The target was an HTH cro/C1-type domain-containing protein.

Target sequence: MEEIQLILAKNIKAIREKEKLSLEKVSQLTGVSKTMIGQIERGDSSPTLTTIWKIANGLKVSFTSLINNPQPDTKVVLRNDVQVLSEDNGRYKVYPSFPFQDDRNFEIYTVEIEKEGKLSSEGHKEGTEEFITVFEGELTIEINDCQYTLNSGDSIRFKADRPHSYHNSGRTLTRSSMTIYYPAS

Starting minibinder sequence: SRRAEIEAVRDAYRAALVAAFADEDGTVTDLGRIQDRYNERRARLALPPEYIDGRFVRLARYLARR

Modelled complex:
């Protein structure tokens, strides 16, 4: 909405200043009028998506780099600042440390599973892989009609583009890390 | 299930992006509204906000131009 307009404005201005380009030069590189570029940089215009593509191509940056805030080089994620996803009446909790927003081919979660907690998945995009390391407790993964039980310190990798499930097969809280890797398309 | 709810929210988000890229008059404001709607629905599921993913944007553009 207006926030994304302001992000776009700031990103275009930052690129122009870094490259020491005039509005006229940006207009020449992108094929977007000088007036429109100026309006966008002031936050006075809500350009079409096609116009944003022209600007990205002309400035040789990705479309999403224009409409997202820049990511810091280093980011600390504190557990207490992460909004938890609760499943199975609170017995299955997911803490997305690094969700799929950082132009990376993977997501990283911390998962806490109470006794008897479980979750089933129908699968992700073709070729997706999941990597799980158990830090505490016991975790059973069911996939391809097989069950694999992990204890503290154990890890598993499996192709997650098919039905699978996770459950706490132990008597205490299970804590694990989960990485979901998405292949390049 | 709650997982199914999450996937439904994700699917609706993806469909809205495809529609926005198919619209000749689609604007950055429309994109912002789609992102805000997605984040609102994810907040009710206790999920963090997300940025617009470049890989999905490229796919949405491709599908919209077919």
């Amino acid at each position: 909405m207006e926030e994304i307009q302001l992000i776009l404005a700031k990103n275009i201005k930052a690129i122009r200043e870094k490259e020491k380009l005039s509005l006229e030069k940006v207009s020449q590189l992108t094929g977007v009028s000088k007036t429109m570029i100026g309006q966008i940089e002031r936050g006075d215009s809500s350009p079409t998506l096609t116009t944003i593509w022209k600007i990205a191509n002309g400035l040789k940056v990705s479309f999403t780099s224009l409409i997202n805030n820049p990511q810091p080089d280093t980011k600390v994620v504190l557990r207490n600042d992460v909004q938890v996803l609760s499943e199975d009446n609170g017995r299955y909790k997911v803490y997305p440390s690094f969700p799929f927003q950082d132009d990376r081919n993977f997501e990283i979660y911390t998962v806490e599973i109470e006794k008897e907690g479980k979750l089933s998945s129908e699968g992700h995009k073709e070729g997706t892989e999941e990597f799980i390391t158990v830090f505490e407790g016991e975790l059973t993964i069911e996939i391809n009609d097989c069950q694999y039980t992990l204890n503290s310190g154990d890890s598993i990798r499996f192709k997650a583009d098919r039905p699978h499930s996770y459950h706490n097969s132990g008597r205490t809280l299970t804590r694990s890390s989960m990485t979901i890797y998405y292949p390049a398309s | 299930s709650r997982r199914a709810e999450i996937e439904a929210v994700r699917d609706a988000y993806r469909a809205a992006l495809v529609a926005a890229f198919a619209d000749e008059d689609g604007t950055v404001t429309d994109l912002g509204r789609i992102q805000d709607r997605y984040n609102e629905r994810r907040a009710r599921l206790a999920l963090p906000p997300e940025y617009i993913d470049g890989r999905f944007v490229r796919l949405a553009r491709y599908l919209a131009r077919r």

Every effect reported here rests on how a predictive model rated the interface, so structures and outcomes alike were computed, not measured.

The first variant, I6V in helix 1 of the binder, ranked worse than the starting design, which remained the incumbent. I6 had made no consistent contact with the target, yet with valine there the binder could not be placed reliably. The contacts did not explain why losing one methylene group mattered.

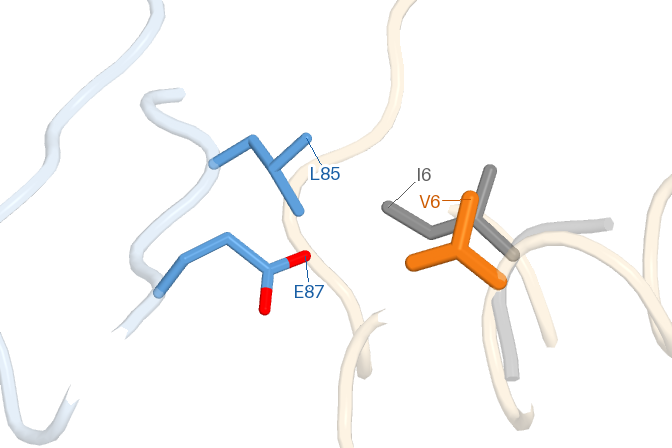
I6V laid onto the earlier design's pose, with the old side chain in gray, the new one in orange and target residues L85 and E87 in blue. Here and below, any dashes link polar atoms that lie close in one sampled model; the text goes by what most predictions agree on, which may be fewer bonds.

D36Y, in helix 2, ranked far worse and was dropped. The aspartate had only grazed the target's M1, and the tyrosine variant had no dependable binding mode. So faint a contact was unlikely to account for the loss, although a bulky ring may have been hard to accommodate beside the target's N terminus.

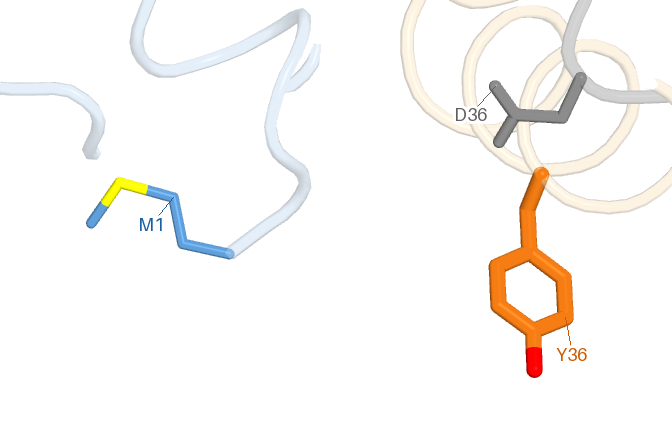
D36Y shown with M1 of the target.

The helix 3 replacement R58Y also ranked worse. The arginine had no regular partner in the starting complex, whereas the tyrosine lay against the target's W53. Aromatic rings often associate favorably, but this added contact did not make a better design, and arginine was retained.

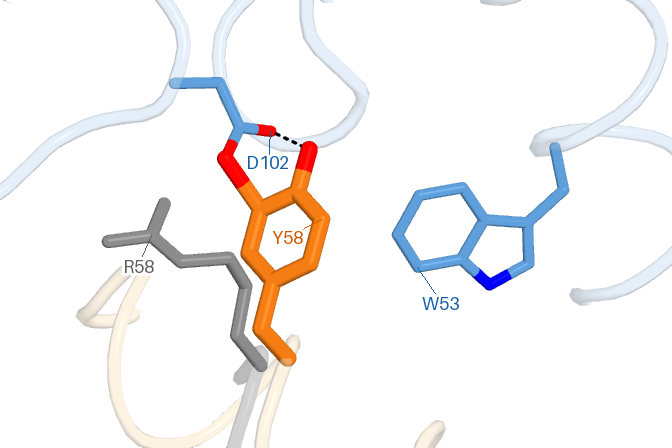
R58Y with target residues W53 and D102, the old binder laid onto the new pose.

With Y51Q, in the loop before helix 3, the design ranked better and became the incumbent. The tyrosine had rested against the target's N68 and Q101. Glutamine kept the contact with N68 and formed a hydrogen bond to the target's Q71, while binder V57 lost touch with target T64. A flexible amide, able to donate and accept hydrogen bonds, probably suited this polar patch better than a large ring.

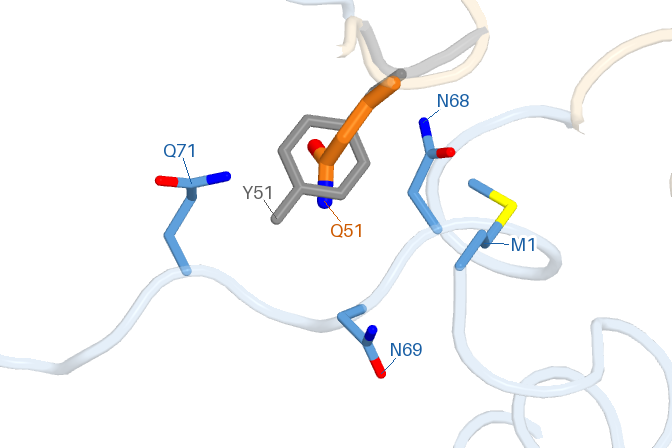
Y51Q with target residues M1, N68, N69 and Q71, the old binder laid onto the new pose.

G26A, in the loop between helices 1 and 2, ranked better again and was carried forward with Y51Q. The glycine had formed a main-chain hydrogen bond with the backbone of the target's L49. Alanine preserved it and added nonpolar contact with the same leucine. The pose shifted, bringing binder T27 against target S46 and P47, with a hydrogen bond to S46, while binder Q51 lost its bond to target Q71. The methyl group may have helped both by covering the leucine and by restricting a flexible loop.

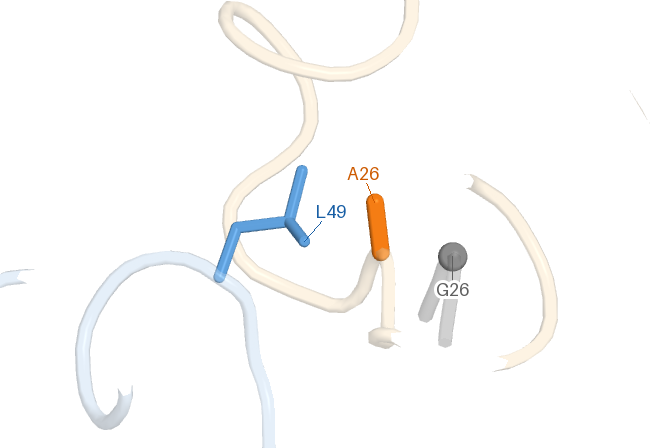
G26A beside L49 of the target.

The ranking was essentially unchanged by A46G, and the incumbent stood. Neither alanine nor glycine at this position, in the loop after helix 2, engaged the target consistently. A methyl group away from the interface appeared to matter little here.

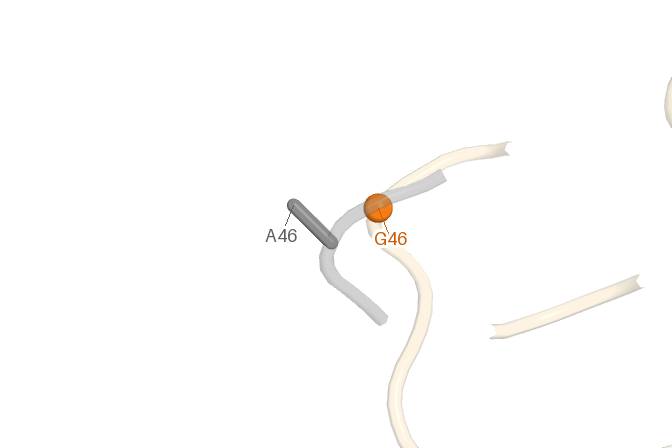
A46G, with no target residue near enough to be drawn.

Further along that loop, I52E ranked worse and was set aside. The isoleucine had nestled against the target's I67, and a backbone hydrogen bond had linked it to target N68. Glutamate kept neither interaction. In the shifted pose, binder F56 met target I4 and I67, but binder Q51 left target N68 and binder V57 left target F63 and T64. A carboxylate was probably a poor partner for I67, and its withdrawal seemed to unsettle the neighboring contacts.

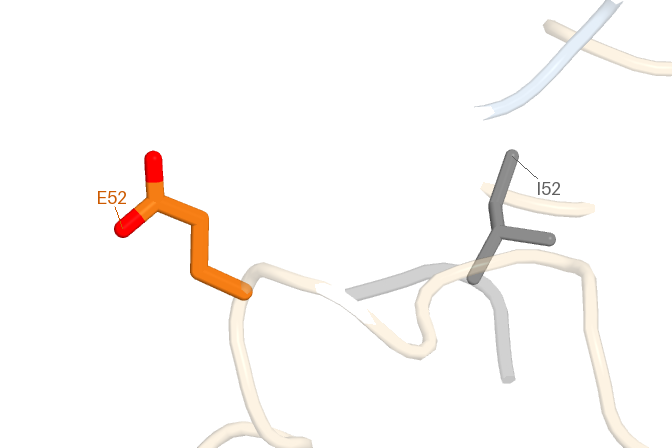
I52E with the old binder laid onto the new pose and no target residue close enough to show.

V28D, in helix 2, ranked far worse than the incumbent. The valine had sat among the target's I4, L8, S46, P47 and I52, its main chain hydrogen-bonded to that of P47. With aspartate, the prediction gave no trustworthy arrangement of the two proteins. Burying a charge in this largely nonpolar pocket would strip it of water with little compensation, a likely reason for the loss.

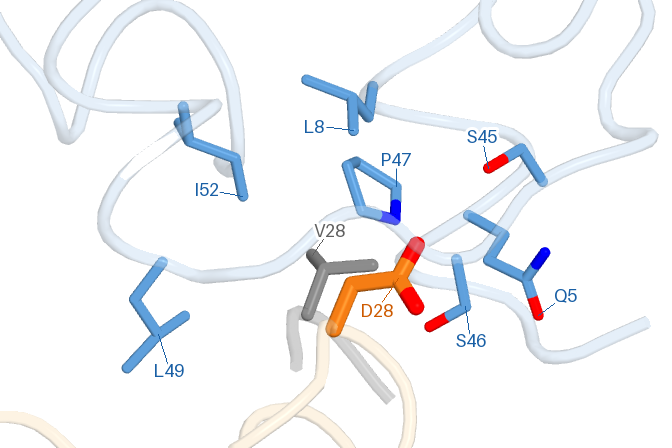
V28D laid onto the earlier design's pose, among target residues Q5, L8, S45, S46, P47, L49 and I52.

A worse ranking followed R55I in helix 3, so the arginine stayed. It had reached the target's F100 and Y182, despite lying near the like charge of target K125. Isoleucine removed that possible repulsion but found no lasting partner. The long arginine side chain, with its flat guanidinium group, apparently gained more from the aromatic residues than it lost to the lysine.

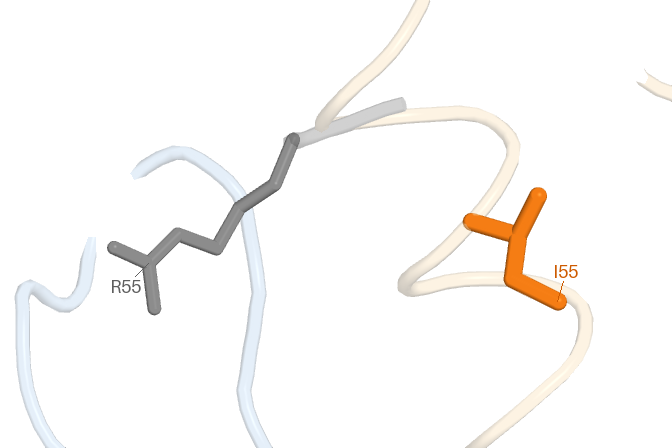
R55I with the old binder laid onto the new pose and no target residue within drawing range.

The variant carrying L31R in helix 2 ranked far worse and was discarded. The leucine had fitted against the target's I4, L49 and F63, an entirely hydrophobic set of partners, and arginine left the binder's placement uncertain. Together with V28D, this suggested that the surface beneath helix 2 was inhospitable to charge of either sign.

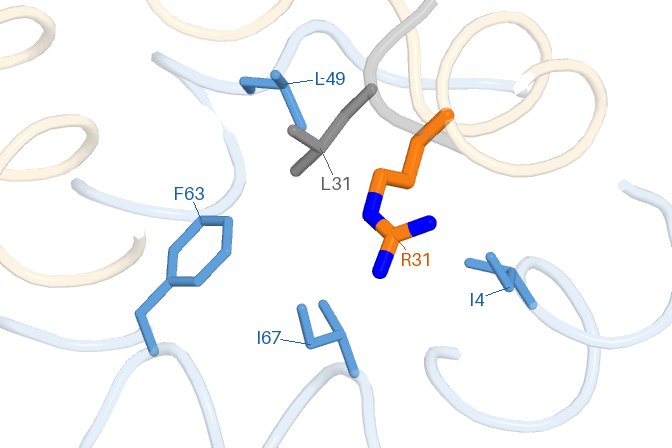
L31R with target residues I4, L49, F63 and I67.

V28H likewise ranked far worse, leaving valine in place. Histidine retained the contacts with the target's I4, L8, S46, P47 and I52, as well as the backbone bond to P47. It also touched target Q5, which lost its hydrogen bond to binder T29. Contact with the same partners did not guarantee an equally good fit: the larger, more polar ring probably matched the pocket less well than a compact aliphatic group.

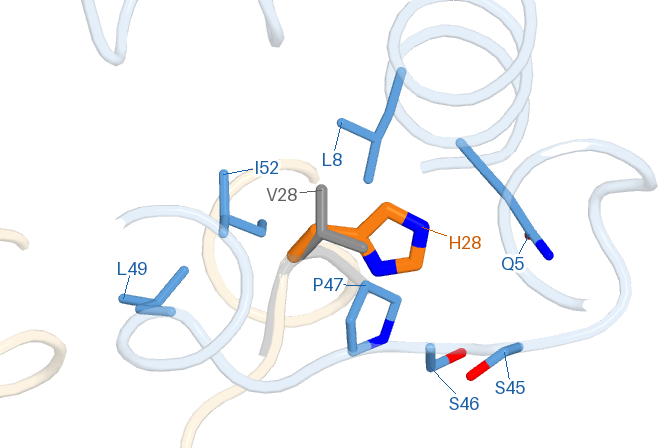
V28H among target residues Q5, L8, S45, S46, P47, L49 and I52.

In helix 3, F56D ranked better, joining G26A and Y51Q in the incumbent. Neither side chain made a persistent contact with the target. Elsewhere, binder Q51 recovered its hydrogen bond to target Q71, while binder T29 lost its bond to target Q5 and binder V57 parted from target T64. These mixed changes did not clearly explain the gain. Exchanging a possibly exposed hydrophobic ring for a well-solvated group may have helped indirectly.

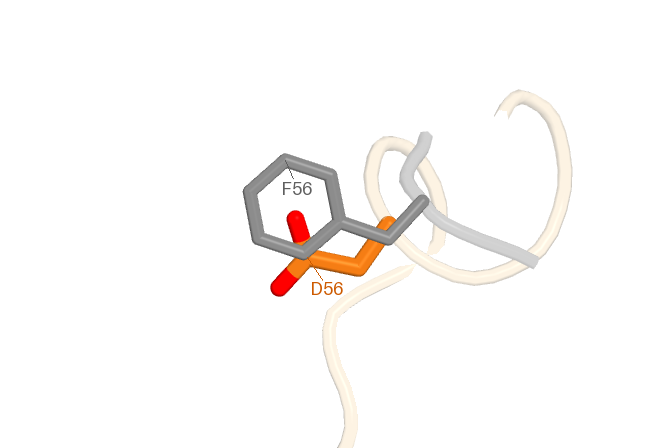
F56D, with no target residue close enough to appear.

G54R, also in helix 3, ranked about level with the incumbent and was not adopted. The glycine had only brushed the target's T64 and D102. Arginine formed a salt bridge with target D103, and binder V57 regained target T64. Ion pairs at a protein surface compete with water, which could be why this one brought no clear advantage.

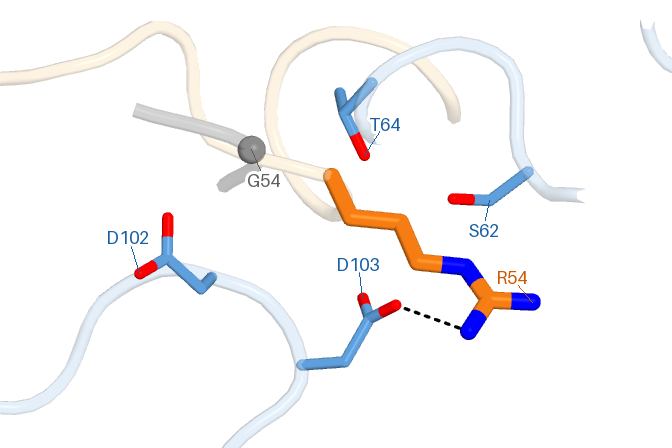
G54R with target residues S62, T64, D102 and D103.

At the same position, G54I ranked far worse and was rejected. Where glycine had made only glancing contacts, isoleucine pressed against the target's W53, F63 and T64. Binder V57, however, lost both W53 and F63, even as binder T29 recovered its hydrogen bond to target Q5. Since arginine had been tolerated, size alone was an unlikely cause. The branched hydrophobic side chain more plausibly competed with V57 for the same aromatic surface.

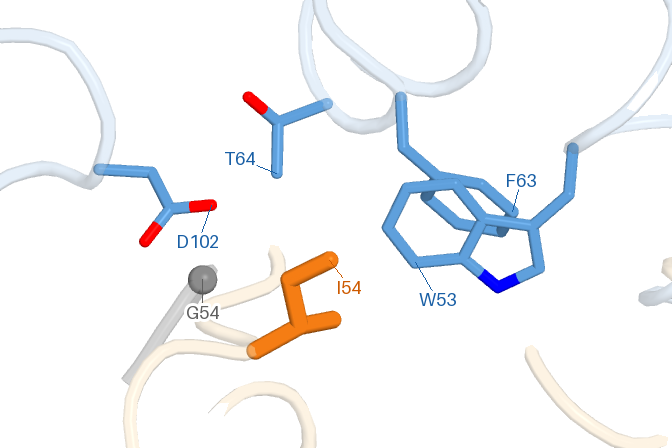
G54I with target residues W53, F63, T64 and D102.

R33H in helix 2 made no appreciable difference to the ranking, and the incumbent was kept. The arginine's salt bridge with the target's E2 disappeared, and histidine established nothing in its place, although binder V57 again reached target T64. Either the bridge contributed little or the restored contact offset its loss.

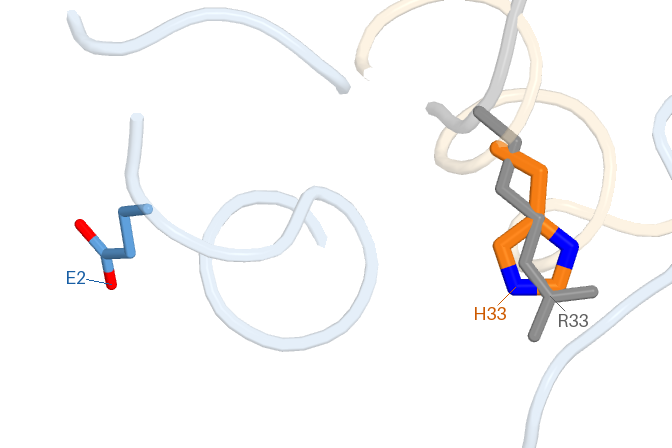
R33H shown with E2 of the target.

The loop replacement P48N ranked much the same as the incumbent and was not carried forward. Proline and asparagine both made only marginal contact with the target's Q83. Neither the rigid ring nor the polar amide seemed to offer an advantage at this edge of the interface.

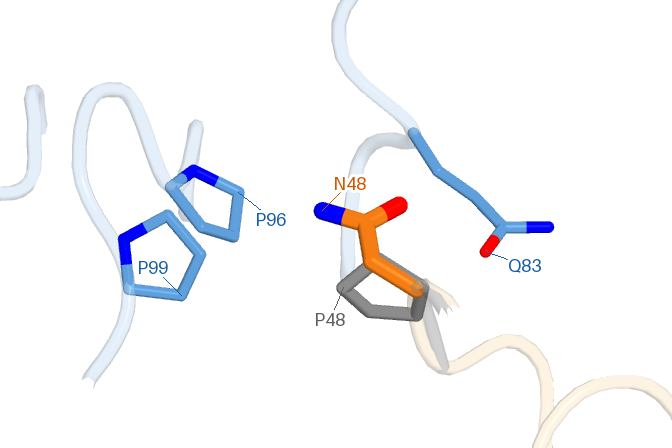
P48N with target residues Q83, P96 and P99, the old binder laid onto the new pose.

E24Q, in the loop after helix 1, also left the ranking about where it was, and glutamate remained. Both side chains merely skimmed the target's T48, so the charge appeared dispensable. Elsewhere, binder D53 met target F100, binder G54 gained a backbone hydrogen bond to target D102, and binder R55 approached the like charge of target K125, with no evident net effect.

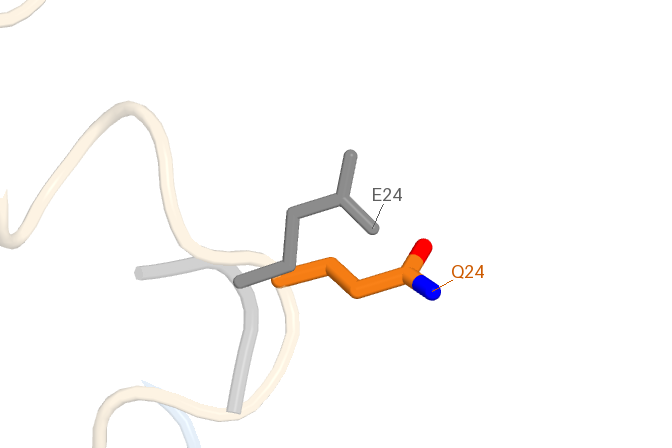
E24Q, with no target residue near enough to include.

G54D ranked on a par with the incumbent and did not displace it. In place of glycine's faint contacts, aspartate lay against the target's T64 and hydrogen-bonded to it, and binder V57 also regained that threonine. The carboxylate sat close to target D102, however, where repulsion may have cancelled the benefit. Both charged replacements at position 54 thus left V57 on its aromatic partners, whereas isoleucine had displaced it.

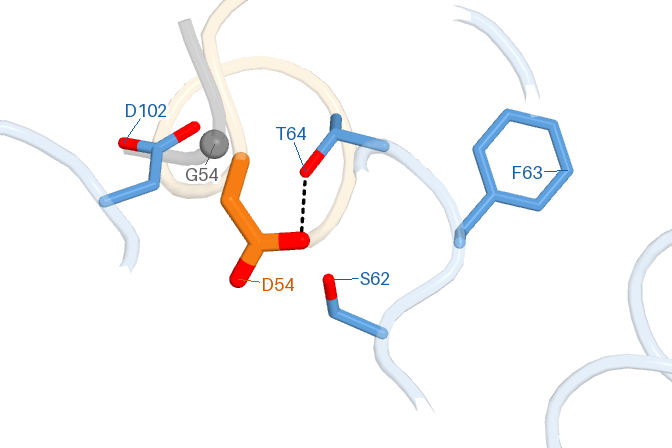
G54D with target residues S62, F63, T64 and D102.

The best design overall was G26A/Y51Q/F56D, which ranked far better than the starting design and had a confidently predicted interface.

Its sequence was: SRRAEIEAVRDAYRAALVAAFADEDATVTDLGRIQDRYNERRARLALPPEQIDGRDVRLARYLARR

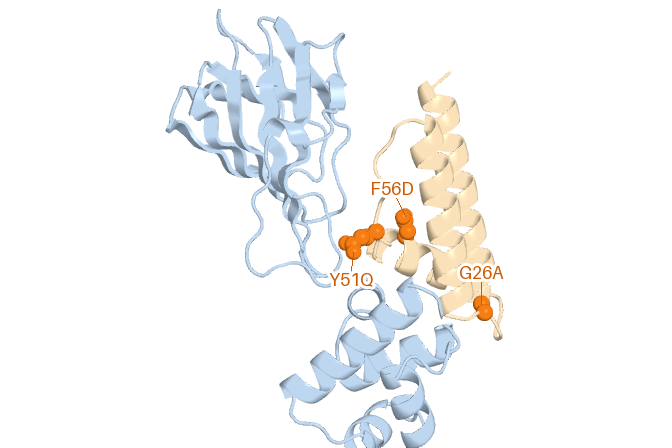
The whole final complex, with the target in pale blue, the binder in pale orange and the side chains changed by G26A/Y51Q/F56D as orange spheres.

Taken together, the predictions favored a binder that covered the target's nonpolar surface with closely fitting hydrophobic side chains. The strongest evidence was for a compact valine at binder position 28, among target I4, L8, P47 and I52, and a leucine at 31, against target I4, L49 and F63. Isoleucine at 52 extended this cover to target I67. Binder F21, V57 and R61 gathered around target W53, although none was itself replaced, so their preferences remained untested. Backbone hydrogen bonds joined binder positions 26 and 28 to target L49 and P47, respectively, while binder T27 and T29 bonded to target S46.

Around that core, the predictions preferred alanine to glycine at binder position 26, a glutamine at 51 for target N68 and Q71, and a long arginine at 55 to reach target F100. They also favored aspartate over phenylalanine at 56, and arginine over tyrosine at 58, where the final design formed a salt bridge with target D102. Binder positions 24, 33, 46 and 48 tolerated the replacements tried, and 54 accepted glycine or either charge. The changes to avoid, by these predictions, were charge at 28, 31 or 52, a polar ring at 28, tyrosine at 36, valine at 6, and a branched hydrophobic residue at 54 that gained its contacts at the expense of V57.